# Editing a minibinder against a Yersiniaceae DUF4258 protein

The target, a DUF4258 domain-containing protein from Yersiniaceae (possibly just one domain of it): MDFIPPDNISEFPLRPAAARALLQQLATSHTERIFLSAHVRQRMAERRISLRQILSVLGSRHSRFTEQPHLTPAGDWKLNMLGVAAGERIEVVVVLKRVANDPAALVVTVMIH

The starting design, a helical minibinder of 69 residues: MSRLERVVREKSLRVMKRFGIYDPDYVFAVVMQRLEEEQDEDIRRRMTDAAVMRLVTEVVEEEKERLAA

This is the structural model for those sequences.
Amino acid sequence: MDFIPPDNISEFPLRPAAARALLQQLATSHTERIFLSAHVRQRMAERRISLRQILSVLGSRHSRFTEQPHLTPAGDWKLNMLGVAAGERIEVVVVLKRVANDPAALVVTVMIH
Amino acid sequence: MSRLERVVREKSLRVMKRFGIYDPDYVFAVVMQRLEEEQDEDIRRRMTDAAVMRLVTEVVEEEKERLAA
């Protein structure tokens, strides 16, 4: 299915429901638009967290925001989602990049609870 | 210039031009994902996170300086 970004991704402030819808689309249908920072790659190796687990948290309707979307100085939306994947409680920190017709997510870090 | 260095430079410039983002952390994240698709065994063997981040950082800073001139 072609990627169709939510109509309101450019809204100010970005509503939590719109952010969730975008992340669900990216994590389930457009994983090539989800990028891993060097920091999160290090954390994944240290904690043995897989990309599949991160995608599961981002794509699950059961995951909850622990920090709602807020605007960074760079003009991107930052948020935290907490969910369960493969028996681990995982909090994923994400920055949504505001590239007009080419939205993407940068995973900044991951924490185990 | 090594093959890894040439490929990282090329991809980094492409990412910055396409996205208009000059953040080494973001450029690294995109470039690294593209390198993981690379079939060249020499590149695959040499593409450590540290090596790629060093190269990306160099390219990003050079491009920022060029644009500021």
């Amino acid at each position: 299915m072609d990627f169709i970004p939510p109509d309101n991704i450019s809204e100010f402030p970005l509503r939590p429901a719109a952010a969730r819808a975008l992340l669900q689309q990216l994590a389930t249908s457009h994983t090539e638009r989800i990028f891993l920072s060097a920091h999160v790659r290090q954390r994944m190796a240290e904690r043995r967290i897989s990309l599949r687990q991160i995608l599961s948290v981002l794509g699950s309707r059961h995951s909850r925001f622990t920090e709602q979307p807020h605007l960074t100085p760079a003009g991107d939306w930052k948020l935290n989602m907490l969910g369960v994947a493969a028996g681990e409680r995982i909090e994923v920190v994400v920055v949504l990049k505001r590239v007009a017709n080419d939205p993407a997510a940068l995973v900044v870090t991951v924490m185990i609870h | 210039m090594s093959r890894l260095e040439r490929v990282v430079r090329e991809k980094s410039l492409r990412v910055m031009k396409r996205f208009g983002i000059y953040d080494p952390d973001y450029v690294f994240a995109v470039v690294m994902q593209r390198l993981e698709e690379e079939q060249d065994e020499d590149i695959r063997r040499r593409m450590t996170d540290a090596a790629v981040m060093r190269l990306v950082t160099e390219v990003v800073e050079e491009e920022k300086e060029r644009l500021a001139a």

The site on the target combined strand residues (Ile34, Phe35, Leu36, Lys97, Ala104 and Leu106) with helical ones (Thr31, Glu32, Ala38 and Arg41) and loop positions (Ser37, Arg98 and Asp102). It therefore offered nonpolar surface mixed with charges of both signs. The starting binder met it mainly through helix 2, with further contacts from helix 1, the loop between them and helix 4.

Nothing here was measured: the structures were modelled, and each effect on binding was a computational judgment of the predicted interface. Every variant carried a single edit and was compared with the current lead, which at first was the starting design.

## Variant 1: Y26Q

Y26Q, in binder helix 2, was predicted to bind far worse. Tyr26 had rested against the target's Phe35, Lys97 and Leu106, whereas glutamine reached only Leu106. Small gains elsewhere, including a contact between binder Phe19 and target Arg98, did not compensate.

An aromatic ring can lie against both another ring and the hydrocarbon stem of a lysine. A flexible, polar amide was probably a poor cover for that surface, and the lead kept its tyrosine.

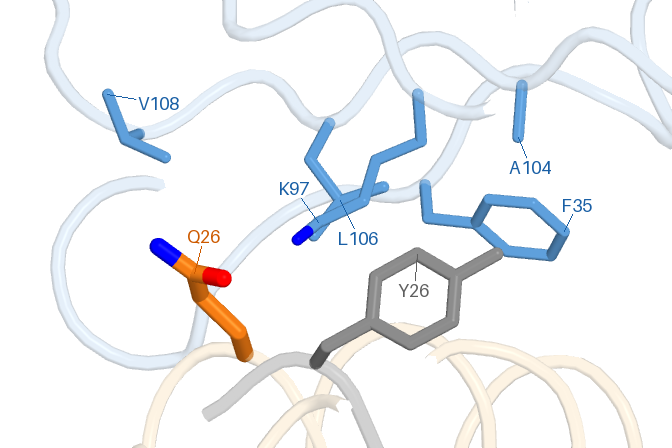
Y26Q with target Phe35, Lys97, Ala104, Leu106 and Val108, showing the old side chain in gray, the new one in orange and target residues in blue. In every panel, a dashed line is a polar contact in that particular model; a bond that most other predictions lack is treated as absent in the text.

## Variant 2: D23Q

With D23Q, in the loop before helix 2, the design came out behind in the prediction. Binder Asp23 had only grazed target Lys97, and glutamine made no lasting contact with the target. The binder also shifted on the site, with its Tyr26 leaving Lys97 for target Val108.

Removing a negative charge near a lysine could have cost some attraction, though a change in the loop's shape was also plausible. The edit was dropped.

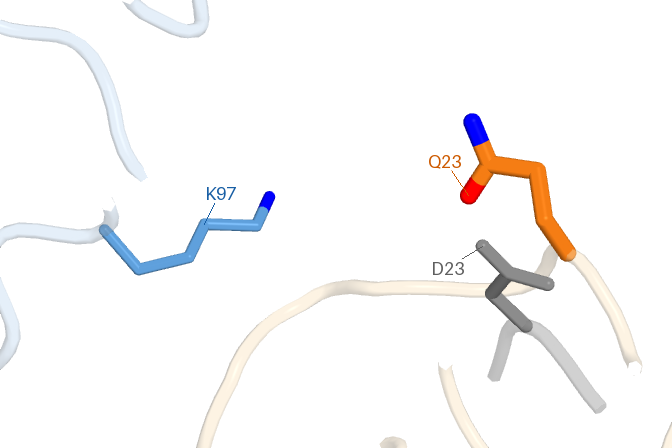
D23Q shown with target Lys97.

## Variant 3: D23E

D23E kept the charge at the same position and was far inferior by the score. Glutamate also failed to hold a contact with the target. Binder Tyr26 again picked up target Val108, while binder Asp49 stopped packing against target Arg41.

Charge alone could not explain the pair of results, since the charged replacement fared worse than the neutral one. Both were a carbon longer than aspartate, which suggested that its short reach mattered. Aspartate often steadies the start of a helix by hydrogen bonding to the nearby backbone, and it may have done so here. Asp23 stayed.

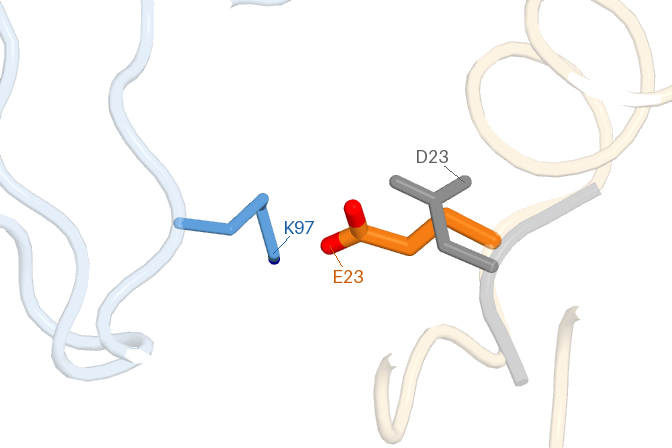
D23E shown with target Lys97.

## Variant 4: I21L

The swap I21L, in the same binder loop, was predicted to bind worse. Isoleucine and leucine both lay against target Lys97, so the contacts did not explain the difference. Isoleucine branches closer to the backbone and may have held the loop in a more suitable shape. The current lead was unchanged.

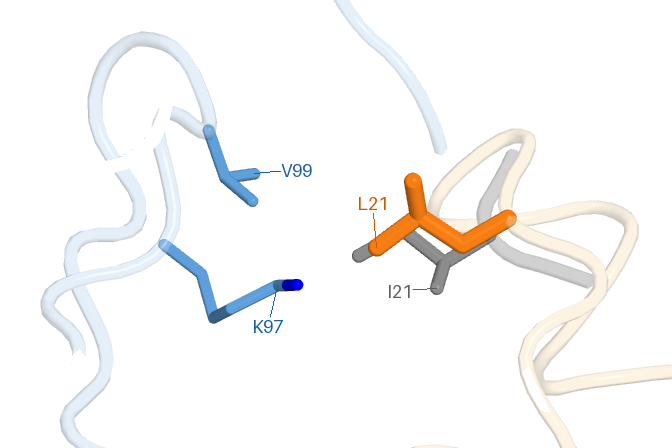
I21L with target Lys97 and Val99.

## Variant 5: M32W

M32W put the design far behind in the prediction. Met32, in binder helix 2, had leaned on target Arg41, but with tryptophan there the binder could not be placed reliably on the target.

That left no new contacts to interpret. Methionine is slim and can bend around an arginine side chain, so a rigid double ring may have been too bulky for the space. The edit was not kept.

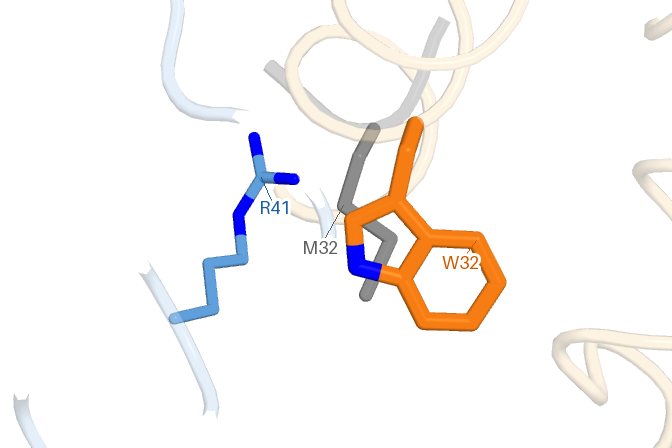
M32W shown with target Arg41.

## Variant 6: F28M

F28M, a turn earlier on helix 2, was also predicted to bind much worse. Binder Phe28 had covered the target's Ser37, Ala38 and Arg41, and the methionine variant yielded no trustworthy model of the complex.

Being hydrophobic was apparently not enough at this position. A flat ring can rest on small residues and against an arginine, offering a firm surface that a flexible chain may have been unable to supply. Phe28 remained.

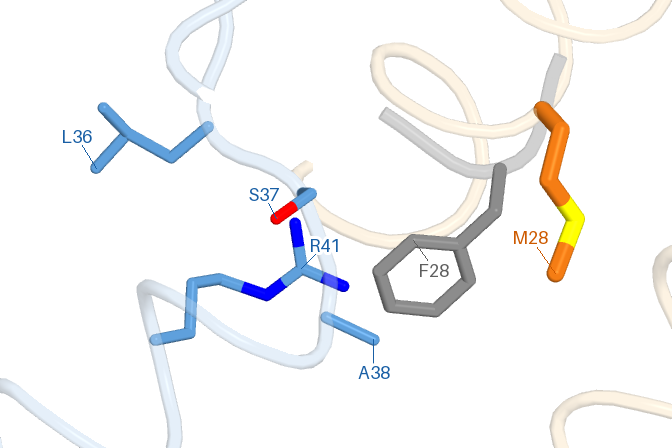
F28M with target Leu36, Ser37, Ala38 and Arg41.

## Variant 7: F28W

By the score, F28W was inferior by a wide margin. Tryptophan touched the same target residues as phenylalanine: Ser37, Ala38 and Arg41. Around it, however, binder Ala29 came away from target Phe35 and Leu36, and binder Asp49 lost its packing against Arg41.

The larger ring may have propped helix 2 slightly off the surface. Together with the methionine result, this pointed to a need for phenylalanine's particular size and shape, and the lead retained it.

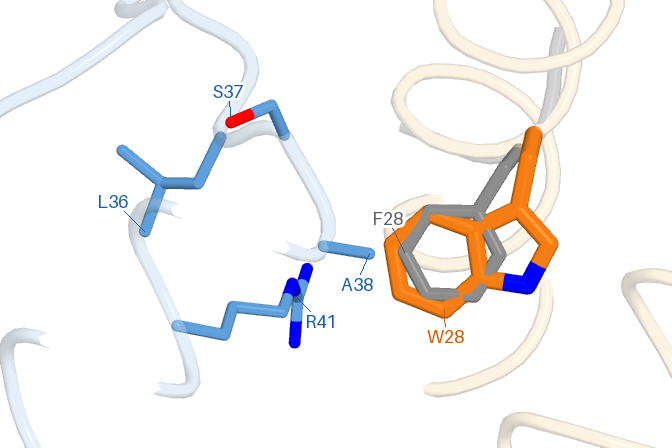
F28W with target Leu36, Ser37, Ala38 and Arg41.

## Variant 8: R18Q

R18Q, in binder helix 1, came out far behind in the prediction. Arg18 had formed a salt bridge with target Asp102, whereas glutamine found no stable partner on the target. Binder Asp49 also lost its packing on target Arg41.

Glutamine is shorter and uncharged, so the simplest reading was that this loop of the target favored a long, positive side chain nearby. The edit was discarded.

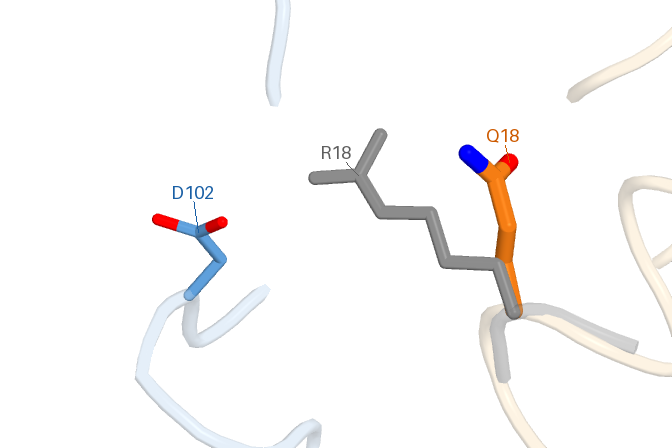
R18Q shown with target Asp102.

## Variant 9: Q33E

Predicted binding fell sharply with Q33E. Gln33, in binder helix 2, had packed against target Glu32 and Phe35 and hydrogen bonded to the backbone of target Ile34. The glutamate version had no dependable docked position.

The two side chains are almost the same shape, which made chemistry the likely cause. Glutamine can donate a hydrogen bond to a backbone carbonyl, while charged glutamate cannot. The edit also brought a negative charge close to the target's Glu32. The starting design remained the current lead.

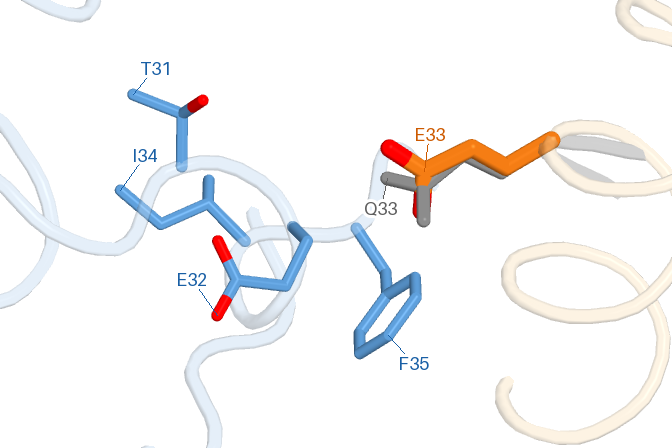
Q33E with target Thr31, Glu32, Ile34 and Phe35.

## Variant 10: A29G

A29G, in binder helix 2, was predicted to bind better. The methyl group of Ala29 had pressed on target Phe35 and Leu36, and glycine only brushed them. New contacts appeared farther away: binder Phe19 and Ile21 both met target Arg98, and Met53 in binder helix 4 reached target Ala38.

Glycine usually costs a helix some stability, but it also permits a very close approach. Removing the methyl may have let the binder settle against the target strand, trading local packing for a broader fit. This variant became the current lead.

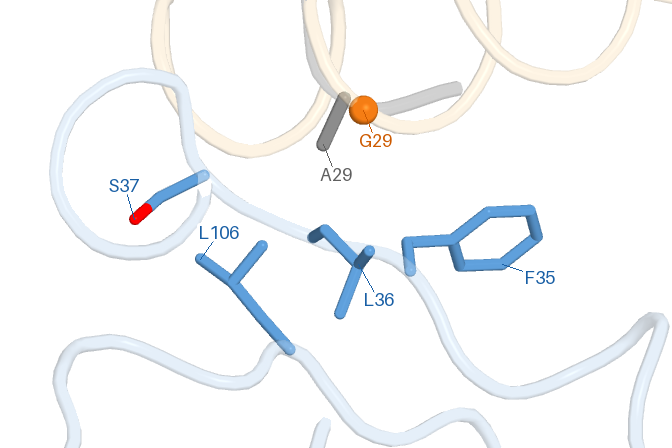
A29G with target Phe35, Leu36, Ser37 and Leu106.

## Variant 11: M32W with Gly29 in place

Repeated on the new lead, M32W was far inferior by the score. In this background binder Met32 made only glancing contact with target Arg41, yet tryptophan once more left the complex without a credible pose.

A light contact evidently did not imply spare room. Crowding, either at the interface or within the binder, remained a possible explanation in both backgrounds. Met32 was kept.

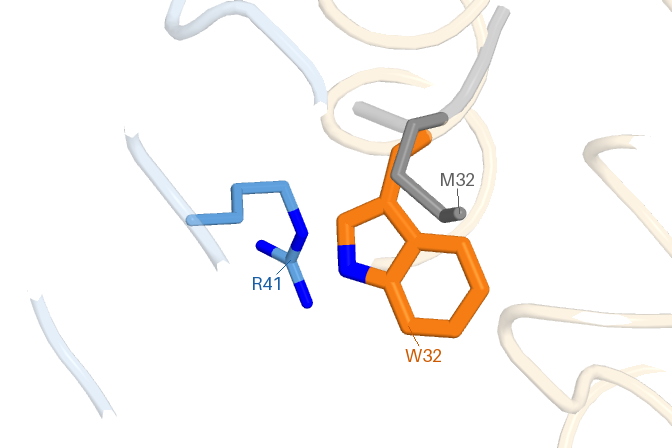
M32W in the Gly29 design, shown with target Arg41.

## Variant 12: D25I

The D25I variant was predicted to bind far worse. Asp25, near the start of binder helix 2, had sat at the fringe of target Ser37 and Leu106. With isoleucine, the prediction could not settle on a placement for the binder.

Such faint original contacts said little about the cause. Aspartate suits the first turn of a helix, and a branched nonpolar residue may have disturbed that turn or crowded the target. The lead stayed as it was.

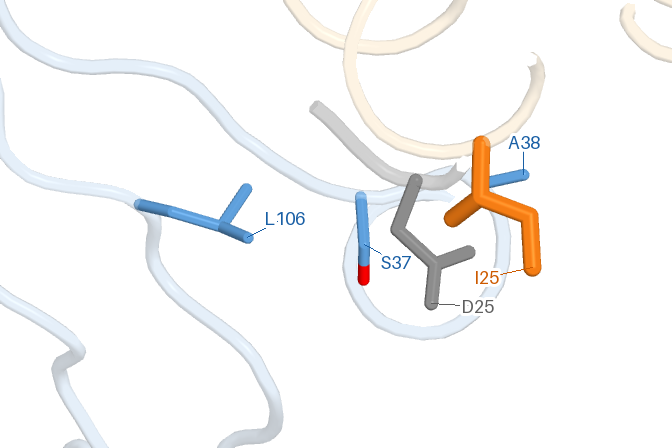
D25I with target Ser37, Ala38 and Leu106.

## Variant 13: Y26F

Y26F came out ahead in the prediction. In the Gly29 lead, binder Tyr26 had packed against target Phe35 and Lys97. Phenylalanine preserved those contacts and extended them to target Ala104 and Leu106.

Removing the hydroxyl probably let the ring sit more snugly on this largely nonpolar patch, without the cost of burying a polar group. That reading also fitted the earlier result with glutamine. The edit was carried forward, giving a current lead with both Phe26 and Gly29.

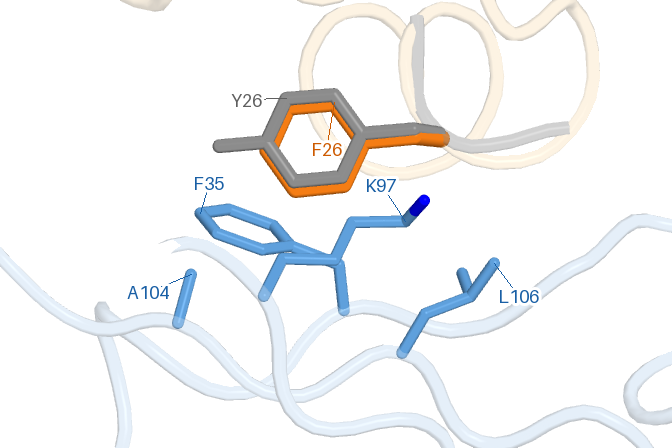
Y26F with target Phe35, Lys97, Ala104 and Leu106.

## Variant 14: M53H

M53H, in binder helix 4, left predicted binding about level with the lead. Histidine lay against target Ala38 just as methionine had. Since two rather different side chains served similarly, this contact seemed undemanding. With no clear gain, Met53 stayed.

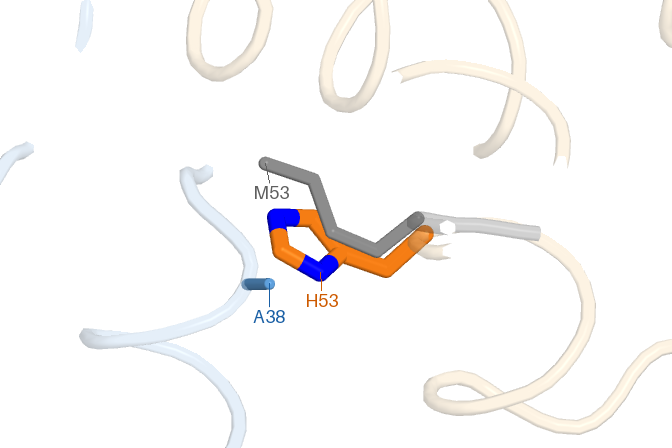
M53H shown with target Ala38.

## Variant 15: Q33R

Q33R was essentially tied with the lead by the score. Like glutamine, arginine at binder position 33 hydrogen bonded to the backbone of target Ile34 and packed on Phe35. It added packing and a backbone hydrogen bond with target Glu32. Elsewhere, binder Asp23 and Asp25 gained contacts with target Lys97 and Ser37 respectively, but the salt bridge from binder Arg18 to target Asp102 disappeared.

The gains and the loss may have cancelled. Arginine's tolerance here, in contrast to glutamate, supported the idea that this position needed a hydrogen bond donor. The lead kept Gln33.

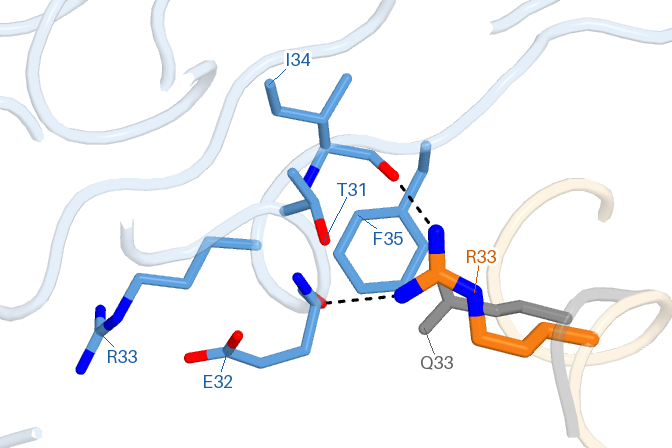
Q33R with the target's Thr31, Glu32, Arg33, Ile34 and Phe35.

## Variant 16: F26D

With F26D, the design fell far behind in the prediction. Binder Phe26 had covered target Phe35, Lys97, Ala104 and Leu106, and the aspartate variant gave no convincing bound arrangement.

Although Lys97 offered a positive charge nearby, a short carboxylate would have left the nonpolar patch poorly covered and been costly to bury. That agreed with the preference for a ring across all the side chains tried here. The edit was rejected.

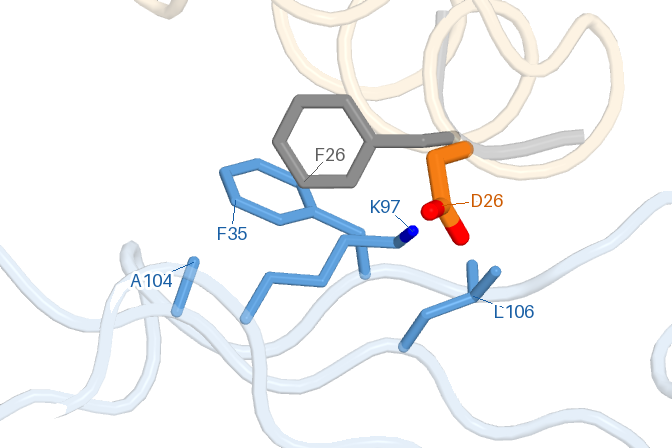
F26D laid onto the earlier design's pose, with target Phe35, Lys97, Ala104 and Leu106.

## The final design

The best design overall carried A29G and Y26F: MSRLERVVREKSLRVMKRFGIYDPDFVFGVVMQRLEEEQDEDIRRRMTDAAVMRLVTEVVEEEKERLAA

It was predicted to bind far better than the starting design, and its interface was modelled with confidence. In that model, binder Asp23 formed a salt bridge with target Lys97, and binder Phe19 made a backbone hydrogen bond to target Arg98.

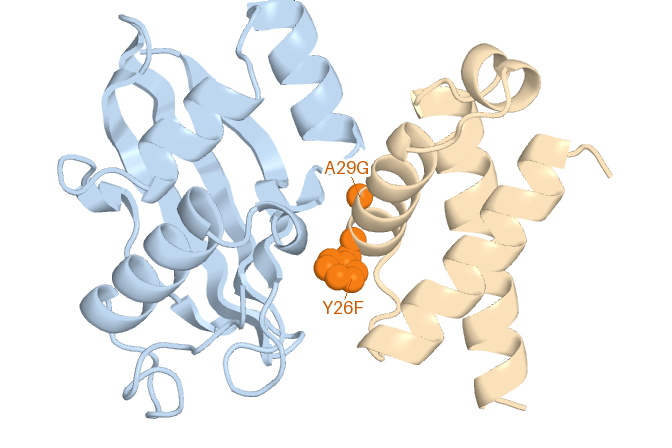
The whole final complex, with the target in pale blue, the binder in pale orange and the side chains that differ from the start as orange spheres.

## What this target wants from a binder

The predictions favored a closely fitted helix 2 carrying two phenylalanines. Binder Phe26 covered the target patch of Phe35, Lys97, Ala104 and Leu106, while Phe28 lay over Ser37, Ala38 and Arg41. Beside them, glycine was preferred to alanine at binder position 29. Position 33 appeared to need a donor for the target's Ile34 backbone, with glutamine and arginine serving about equally.

Around that core, the models favored binder Arg18 opposite target Asp102, and Ile21 and Asp23 next to target Lys97. Target Arg41 was met by binder Met32 and by salt bridges from Glu36 and Asp49, although those two acids were never varied. Binder position 53 accepted either methionine or histidine.

The changes to avoid, according to the predictions, were nonaromatic polar residues at binder position 26, methionine or tryptophan at 28, tryptophan at 32, glutamate at 33 and glutamine at 18. Lengthening Asp23, or replacing Ile21 with leucine or Asp25 with isoleucine, was also disfavored. Both computed gains came from trimming a small group off the interface helix, which suggested that this site rewarded a close fit more than added bulk.